The target is a bacterial protein containing a HicB-like domain, of the kind found in the antitoxins of toxin-antitoxin systems.

Target sequence: MNYKIEIEQEEDGRYIAEIVELPGVLVYGNSQEEAILKVQALALRVLADQLEESELVENNLSLSFVTI

The site lies across several β-strands and their adjoining loops, and the binder is a nanobody (VHH).

Starting sequence: QVQLVESGGGVVQPGRSLRLSCAASGFLSDFEAIGWYRQAPGKQRELVARIRVRTGSINYADSVKGRFTISRDNSKNTMYLQMNSLKPEDTAVYYCAAEKITDDGYTDVYWGQGTQVTVSS

Folding the sequences together gives this model.
Amino acid sequence: MNYKIEIEQEEDGRYIAEIVELPGVLVYGNSQEEAILKVQALALRVLADQLEESELVENNLSLSFVTI
Amino acid sequence: QVQLVESGGGVVQPGRSLRLSCAASGFLSDFEAIGWYRQAPGKQRELVARIRVRTGSINYADSVKGRFTISRDNSKNTMYLQMNSLKPEDTAVYYCAAEKITDDGYTDVYWGQGTQVTVSS
């Protein structure tokens, strides 16, 4: 699974990071590094919940985040 | 506090159109993002269309690009999904969603109850 992290700086100086494909995976941080850390952590929590709810079994699950 | 109510679903033939509405009890401008997701039986809920409120940036799922259009009317606190050229694979419960940033910088998602869209001949 390959997820794209979209980062931008808001007019108030905060950084926003999001993964559009995952509902609710949007965070603010006081730095770009903080926003990236938070969004990856949140995405992993959301994905863990989706996997536990899924009936699909994956033998070779891989996950990557690419900042764009 | 935040309530979202979808309407406009129904049963239609392939190739036809439907327009979904999502009425919010609060202001749509108070959210970071608003959008539509759908869930077919036995499948995971998937993105259909999403607007970043501050920028107006819109994302569509590849399967609906060119056929569906998301829009909003802030004066009515209502979000819309215009669904053209409907296909049987669009059959699902459609949910509106609103994303609000929490004090710690994460996001809460508020969901509507859903409205059924069935595309069959």
């Amino acid at each position: 699974m390959n997820y794209k992290i979209e980062i931008e700086q808001e007019e108030d100086g905060r950084y926003i990071a999001e993964i559009v494909e995952l509902p609710g995976v949007l965070v603010y941080g006081n730095s770009q590094e903080e926003a990236i850390l938070k969004v990856q952590a949140l995405a992993l929590r959301v994905l863990a919940d989706q996997l536990e709810e899924s009936e699909l079994v994956e033998n070779n699950l891989s996950l990557s985040f690419v900042t764009i | 506090q935040v309530q979202l109510v979808e309407s406009g679903g129904g049963v239609v033939q392939p190739g036809r159109s439907l327009r979904l509405s999502c009425a919010a009890s609060g202001f749509l401008s108070d959210f970071e993002a608003i959008g539509w997701y759908r869930q077919a039986p036995g499948k995971q809920r998937e993105l259909v269309a999403r607007i970043r409120v501050r920028t107006g940036s819109i994302n569509y799922a590849d399967s609906v690009k060119g056929r569906f259009t998301i829009s909003r009317d802030n004066s009515k606190n209502t979000m819309y999904l215009q669904m053209n050229s409907l296909k049987p694979e669009d059959t699902a419960v459609y949910y509106c969603a609103a994303e609000k940033i929490t004090d710690d910088g994460y996001t809460d998602v508020y969901w509507g109850q859903g409205t059924q869209v069935t595309v069959s001949s």

Residues are numbered sequentially along each chain, not by an antibody scheme. Every structure and outcome described here comes from computational prediction, not from measurement.

One part of the target site is acidic, with E6, E8, E10 and E18 near the nonpolar I16 and V20. Another is largely nonpolar and runs from P23 and G24 to L26 and Y28. In the starting design, the binder's CDR2 forms salt bridges to the acidic patch through R50, R52 and R54. Its CDR3 lies along target G24 to Y28, while framework residues Y37 and W111 rest against target P23. Each design below is made from, and compared with, the baseline: the best design up to that point.

## Design 1: E99→H

With E99→H in CDR3, the modelled interface is essentially unchanged. Histidine rests against target G24 as glutamate did, suggesting that this contact needs no negative charge. Binder R52 and N59 lose their packing against target E18 and V20, respectively, at no apparent cost. The starting design remains the baseline.

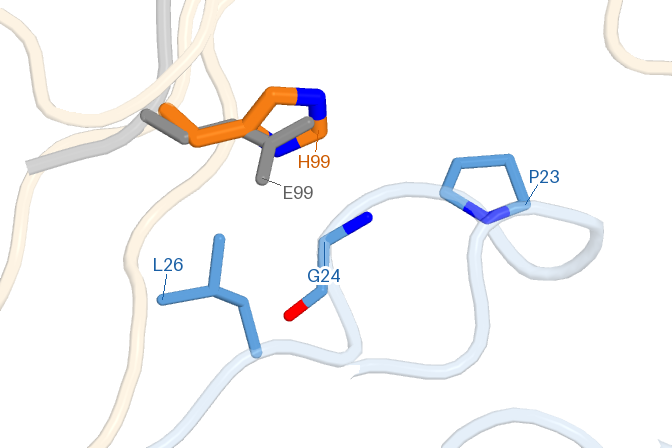
E99→H near target P23, G24 and L26, with the old side chain in gray, the new one in orange and target residues in blue. Each close-up shows one of several predicted models, with close polar atoms joined by dashes; only those that persist from model to model count as bonds in the text.

## Design 2: E99→Q

E99→Q, which replaces the same acid with its amide, leaves the modelled interface about level. Glutamine still touches target G24. Binder T107 gains a hydrogen bond to that glycine's backbone and binder V109 packs against it, while binder R52 loses its packing with target E18. The mutation is not kept.

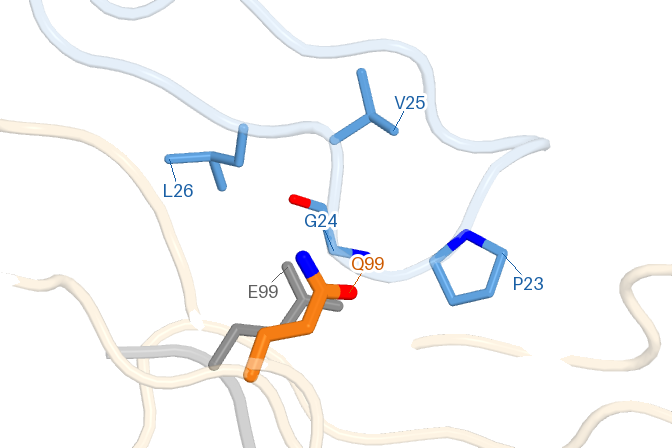
E99→Q beside target P23, G24, V25 and L26.

## Design 3: R52→N

After R52→N in CDR2, the modelled interface holds steady. Salt bridges to target E8, E10 and E18 give way to a hydrogen bond with E18, and some CDR3 contacts disappear. Neighbouring binder residues may compensate: T55 and S57 now engage target E8, and N59 hydrogen-bonds to target E6. The baseline retains arginine.

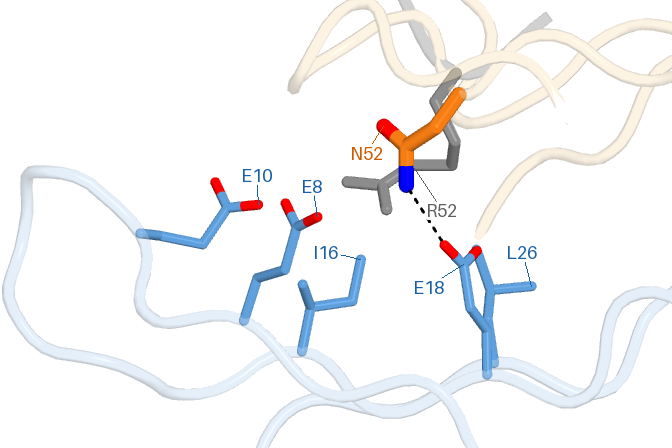
R52→N with target E8, E10, I16, E18 and L26.

## Design 4: S57→K

S57→K in CDR2 improves the modelled interface. Serine had no consistent target contact, whereas lysine forms salt bridges with target E6, E8 and E18. Its length and positive charge probably let it reach and complement this acidic cluster. Binder N59 and E99 also gain hydrogen bonds, to target E6 and the G24 backbone respectively, although the backbone bond between binder G105 and target Y28 is lost. This design becomes the baseline.

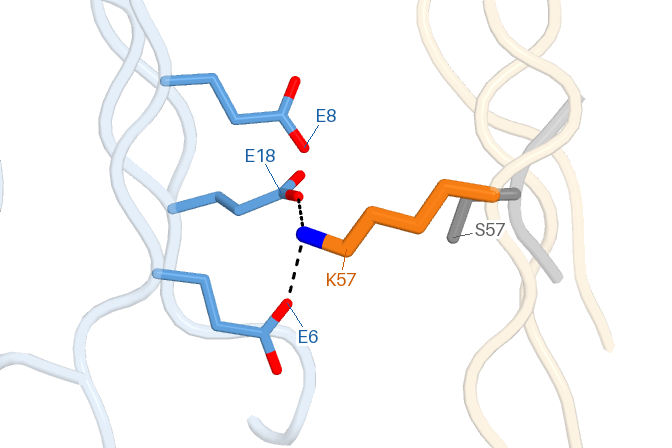
S57→K alongside target E6, E8 and E18.

## Design 5: T107→L

The CDR3 mutation T107→L makes no appreciable difference to the modelled interface. Threonine touched target G24 and hydrogen-bonded to the backbone of target L26. Leucine gives up that bond and packs against both residues, while binder I101 loses contact with L26. The gains and losses may cancel, and the baseline stands.

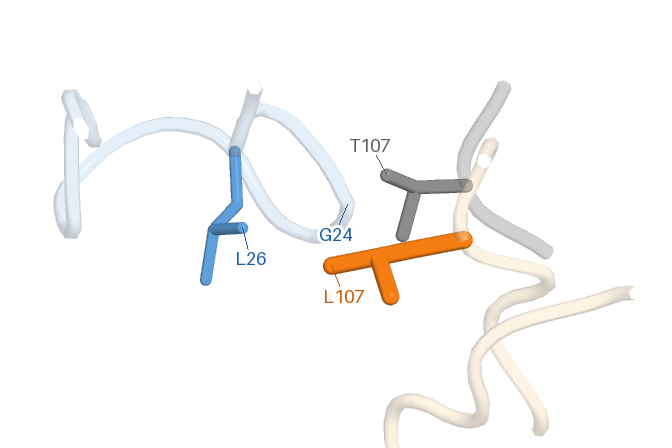
T107→L next to target G24 and L26.

## Design 6: R52→I

With R52→I in CDR2, the modelled interface deteriorates sharply. The baseline arginine forms salt bridges with target E10 and E18 and lies against I16 and E18. The mutant cannot be placed reliably on the target, so its contacts are unknown. Plausibly, a branched hydrocarbon that offers neither charge nor hydrogen bonds is poorly suited to these glutamates. The mutation is dropped.

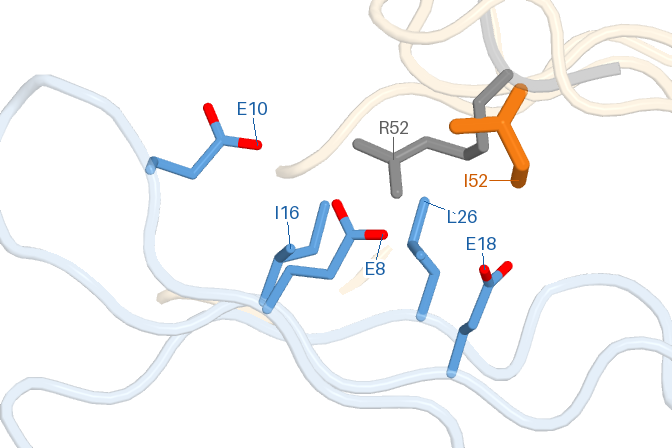
R52→I shown with target E8, E10, I16, E18 and L26.

## Design 7: E32→L

E32→L in CDR1 causes the modelled interface to deteriorate. Glutamate lay against target L26 and hydrogen-bonded to target Y28. Leucine touches target I16, L26 and Y28, but the hydrogen bond goes, as does the contact of binder I101 with L26. Nonpolar bulk may fit poorly here despite the wider packing. The baseline is unchanged.

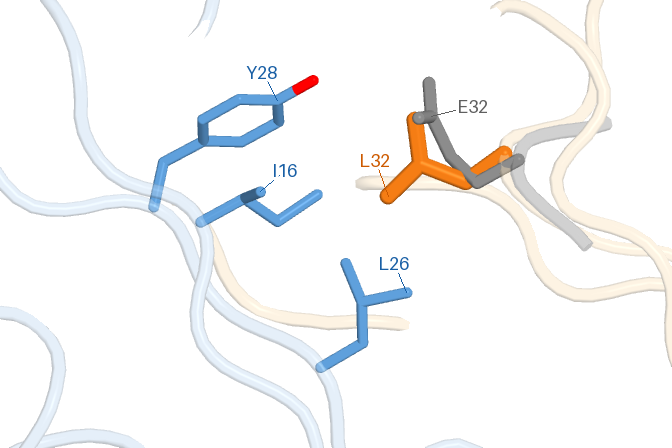
E32→L near target I16, L26 and Y28.

## Design 8: N59→K

When CDR2 carries N59→K, the modelled interface deteriorates. Asparagine hydrogen-bonded to target E6 and rested on target V20, but lysine only grazes them. Binder K57 also loses its salt bridge to target E18. Another long, positive side chain may disturb its neighbour without finding a partner of its own. Asparagine stays.

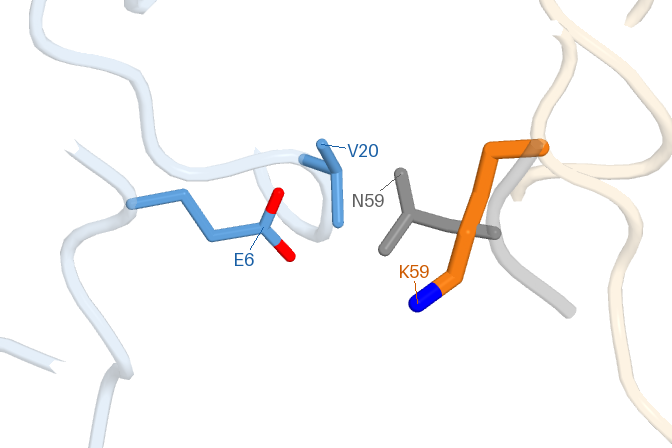
N59→K beside target E6 and V20.

## Design 9: T107→V

With T107→V in CDR3, the modelled interface improves. Valine trades threonine's hydrogen bond to the target L26 backbone for packing against that residue and still touches target G24, while binder I101 loses its L26 contact. Leucine made the same exchanges without benefit, so contacts alone do not explain the gain. Valine may fit better because it is nonpolar yet keeps threonine's compact, β-branched shape. The baseline is now S57→K/T107→V.

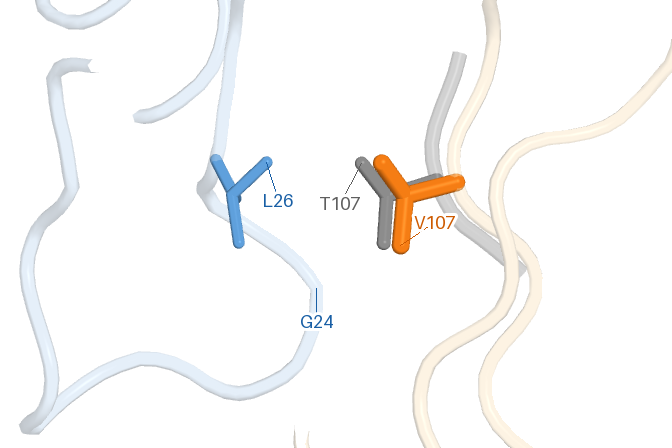
T107→V with target G24 and L26.

## Design 10: R50→P

R50→P in CDR2 makes the modelled interface deteriorate severely. Arginine supplied a salt bridge to target E18 and packing against target V20, and the prediction finds no dependable binding arrangement for the mutant. Proline cannot form that bridge and may also distort the binder's backbone. It is not carried forward.

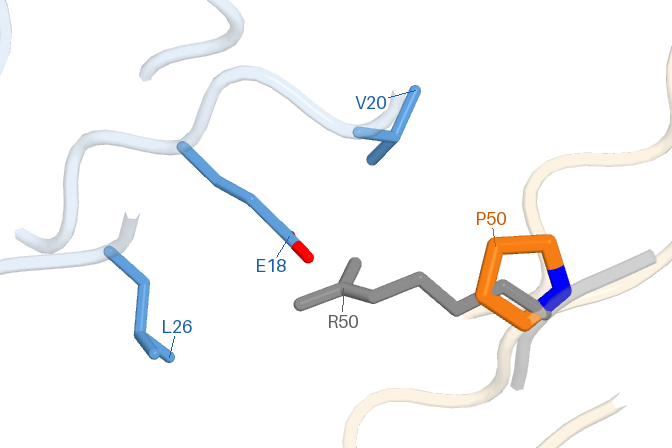
R50→P shown with target E18, V20 and L26.

## Design 11: T55→S

Following T55→S in CDR2, the modelled interface stays much the same. Threonine only brushed target E10, and serine makes no persistent target contact. The lost methyl group appears to contribute little at this peripheral position. The baseline keeps threonine.

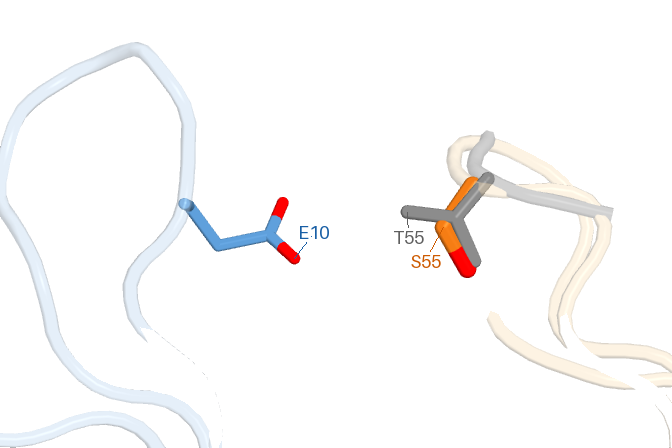
T55→S near target E10.

## Design 12: R52→N

Applied to the S57→K/T107→V baseline, R52→N makes the modelled interface deteriorate. Asparagine again holds only a hydrogen bond to target E18, in place of salt bridges to E8, E10 and E18 and packing against I16 and E18. Unlike in design 3, no new contacts arise elsewhere, which may explain why a mutation tolerated in one background is costly in another. Arginine is retained.

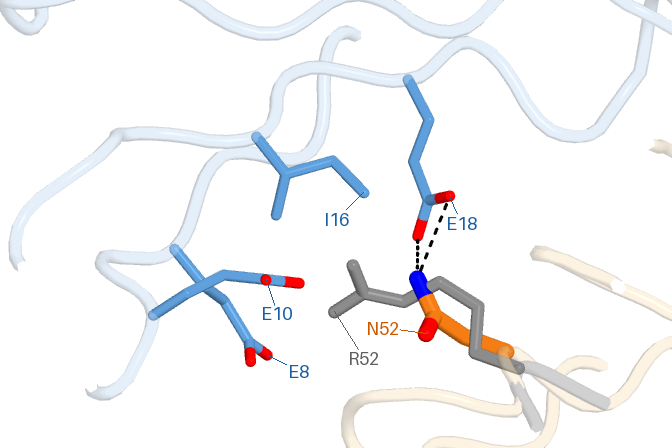
R52→N alongside target E8, E10, I16 and E18.

## Design 13: R50→K

With R50→K in CDR2, the modelled interface deteriorates greatly. Lysine preserves the salt bridge to target E18 and the packing with V20, and even adds a hydrogen bond to the V20 backbone. However, salt bridges from binder R52 to target E10 and from binder K57 to target E18 disappear, and binder E99 now sits close to the like-charged E18. Arginine's broad guanidinium group may organize this network in a way that charge alone cannot. The mutation is discarded.

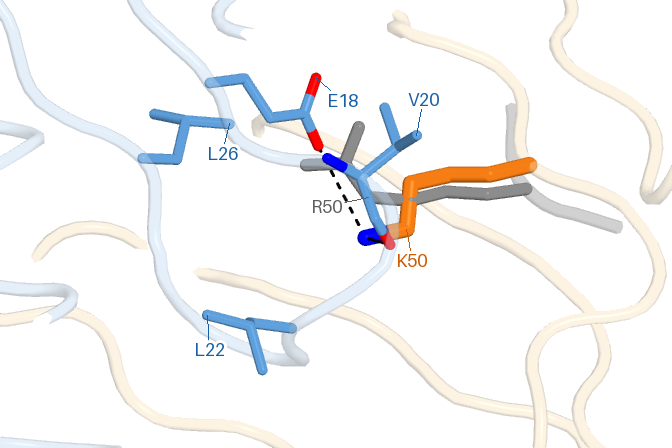
R50→K with target E18, V20, L22 and L26.

## Design 14: E32→D

E32→D shortens the CDR1 side chain by one carbon, and the modelled interface improves. Aspartate makes only marginal contact with target L26 and lacks glutamate's hydrogen bond to target Y28. Binder R54 also loses its bond to Y28, and binder E99 its packing with target G24, but binder I101 regains contact with L26. A smaller residue may leave CDR3 room to settle, though the contacts do not fully account for the gain. The mutation joins the baseline.

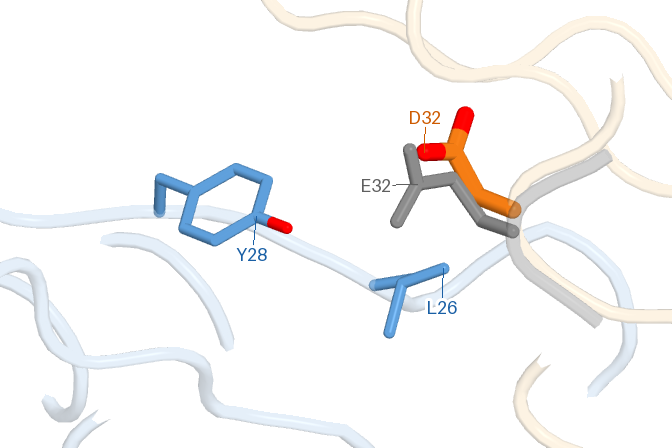
E32→D next to target L26 and Y28.

## Design 15: R52→S

After R52→S in CDR2, the modelled interface deteriorates steeply. Serine scarcely reaches target E18, and arginine's salt bridges to E8, E10 and E18 vanish along with its packing. New contacts from binder R54 to target Y28 and binder T55 to target E8 do not make up the loss. Serine is probably too short, as well as uncharged, and is not kept.

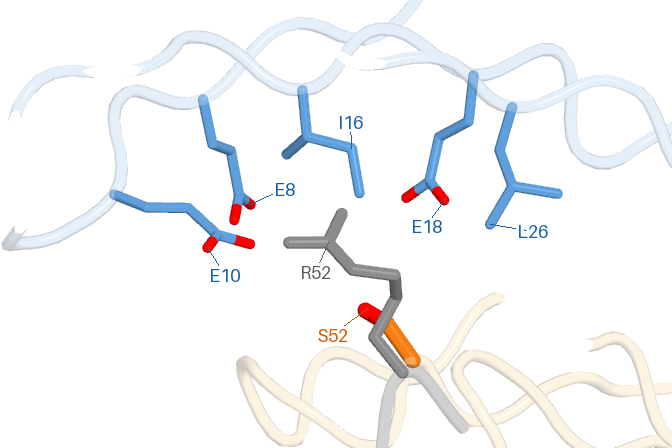
R52→S near target E8, E10, I16, E18 and L26.

## Design 16: I101→T

I101→T in CDR3 leaves the modelled interface about where it was. Threonine packs against target L26 and Y28 as isoleucine did, suggesting that a smaller β-branched residue suffices. Binder V107 exchanges its contact with target L26 for one with L42, and binder E99 again packs against target G24. Isoleucine stays in the baseline.

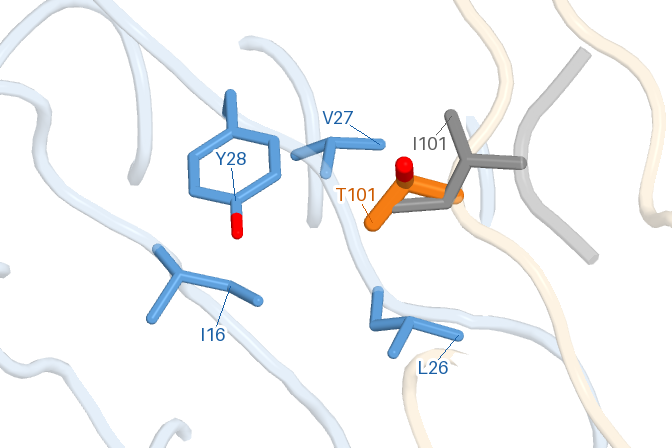
I101→T beside target I16, L26, V27 and Y28.

## The resulting design

The best design overall is design 14, carrying E32→D/S57→K/T107→V. Its modelled interface is greatly improved over the start, although confidence in the predicted interface is moderate.

Final sequence: QVQLVESGGGVVQPGRSLRLSCAASGFLSDFDAIGWYRQAPGKQRELVARIRVRTGKINYADSVKGRFTISRDNSKNTMYLQMNSLKPEDTAVYYCAAEKITDDGYVDVYWGQGTQVTVSS

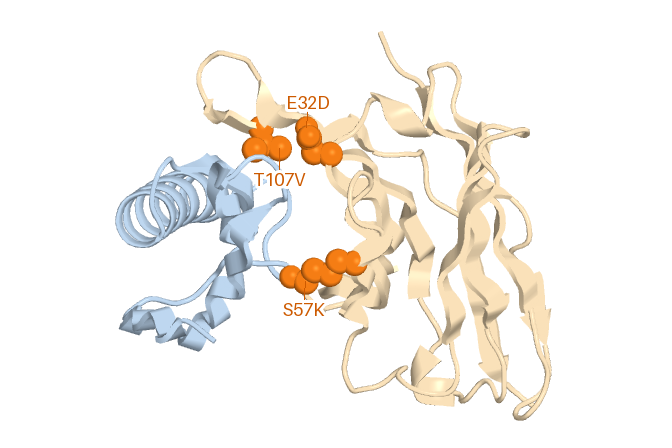
The whole final complex, with the target in pale blue, the binder in pale orange and the side chains of E32→D/S57→K/T107→V as orange spheres.

## What the target wants from a binder

The predictions favor long, positive CDR2 side chains placed against target E6, E8, E10 and E18: arginine at binder positions 50 and 52, and lysine at 57. Binder R54 adds a salt bridge but is never varied. Placement appears to matter as much as charge, since asparagine does better than lysine at position 59.

Along target G24 to Y28, the predictions favor compact side chains: valine at binder position 107, isoleucine or threonine at 101, and a short aspartate at 32. Binder Y37, V109 and W111 cover target P23, and binder L47 meets target V20, though no alternatives to these are tested. Binder positions 55 and 99 tolerate the mutations tried.

The models argue against lysine or proline at binder position 50, lysine at 59 and leucine at 32. They also disfavor isoleucine or serine at 52, where asparagine is tolerated only in the starting background.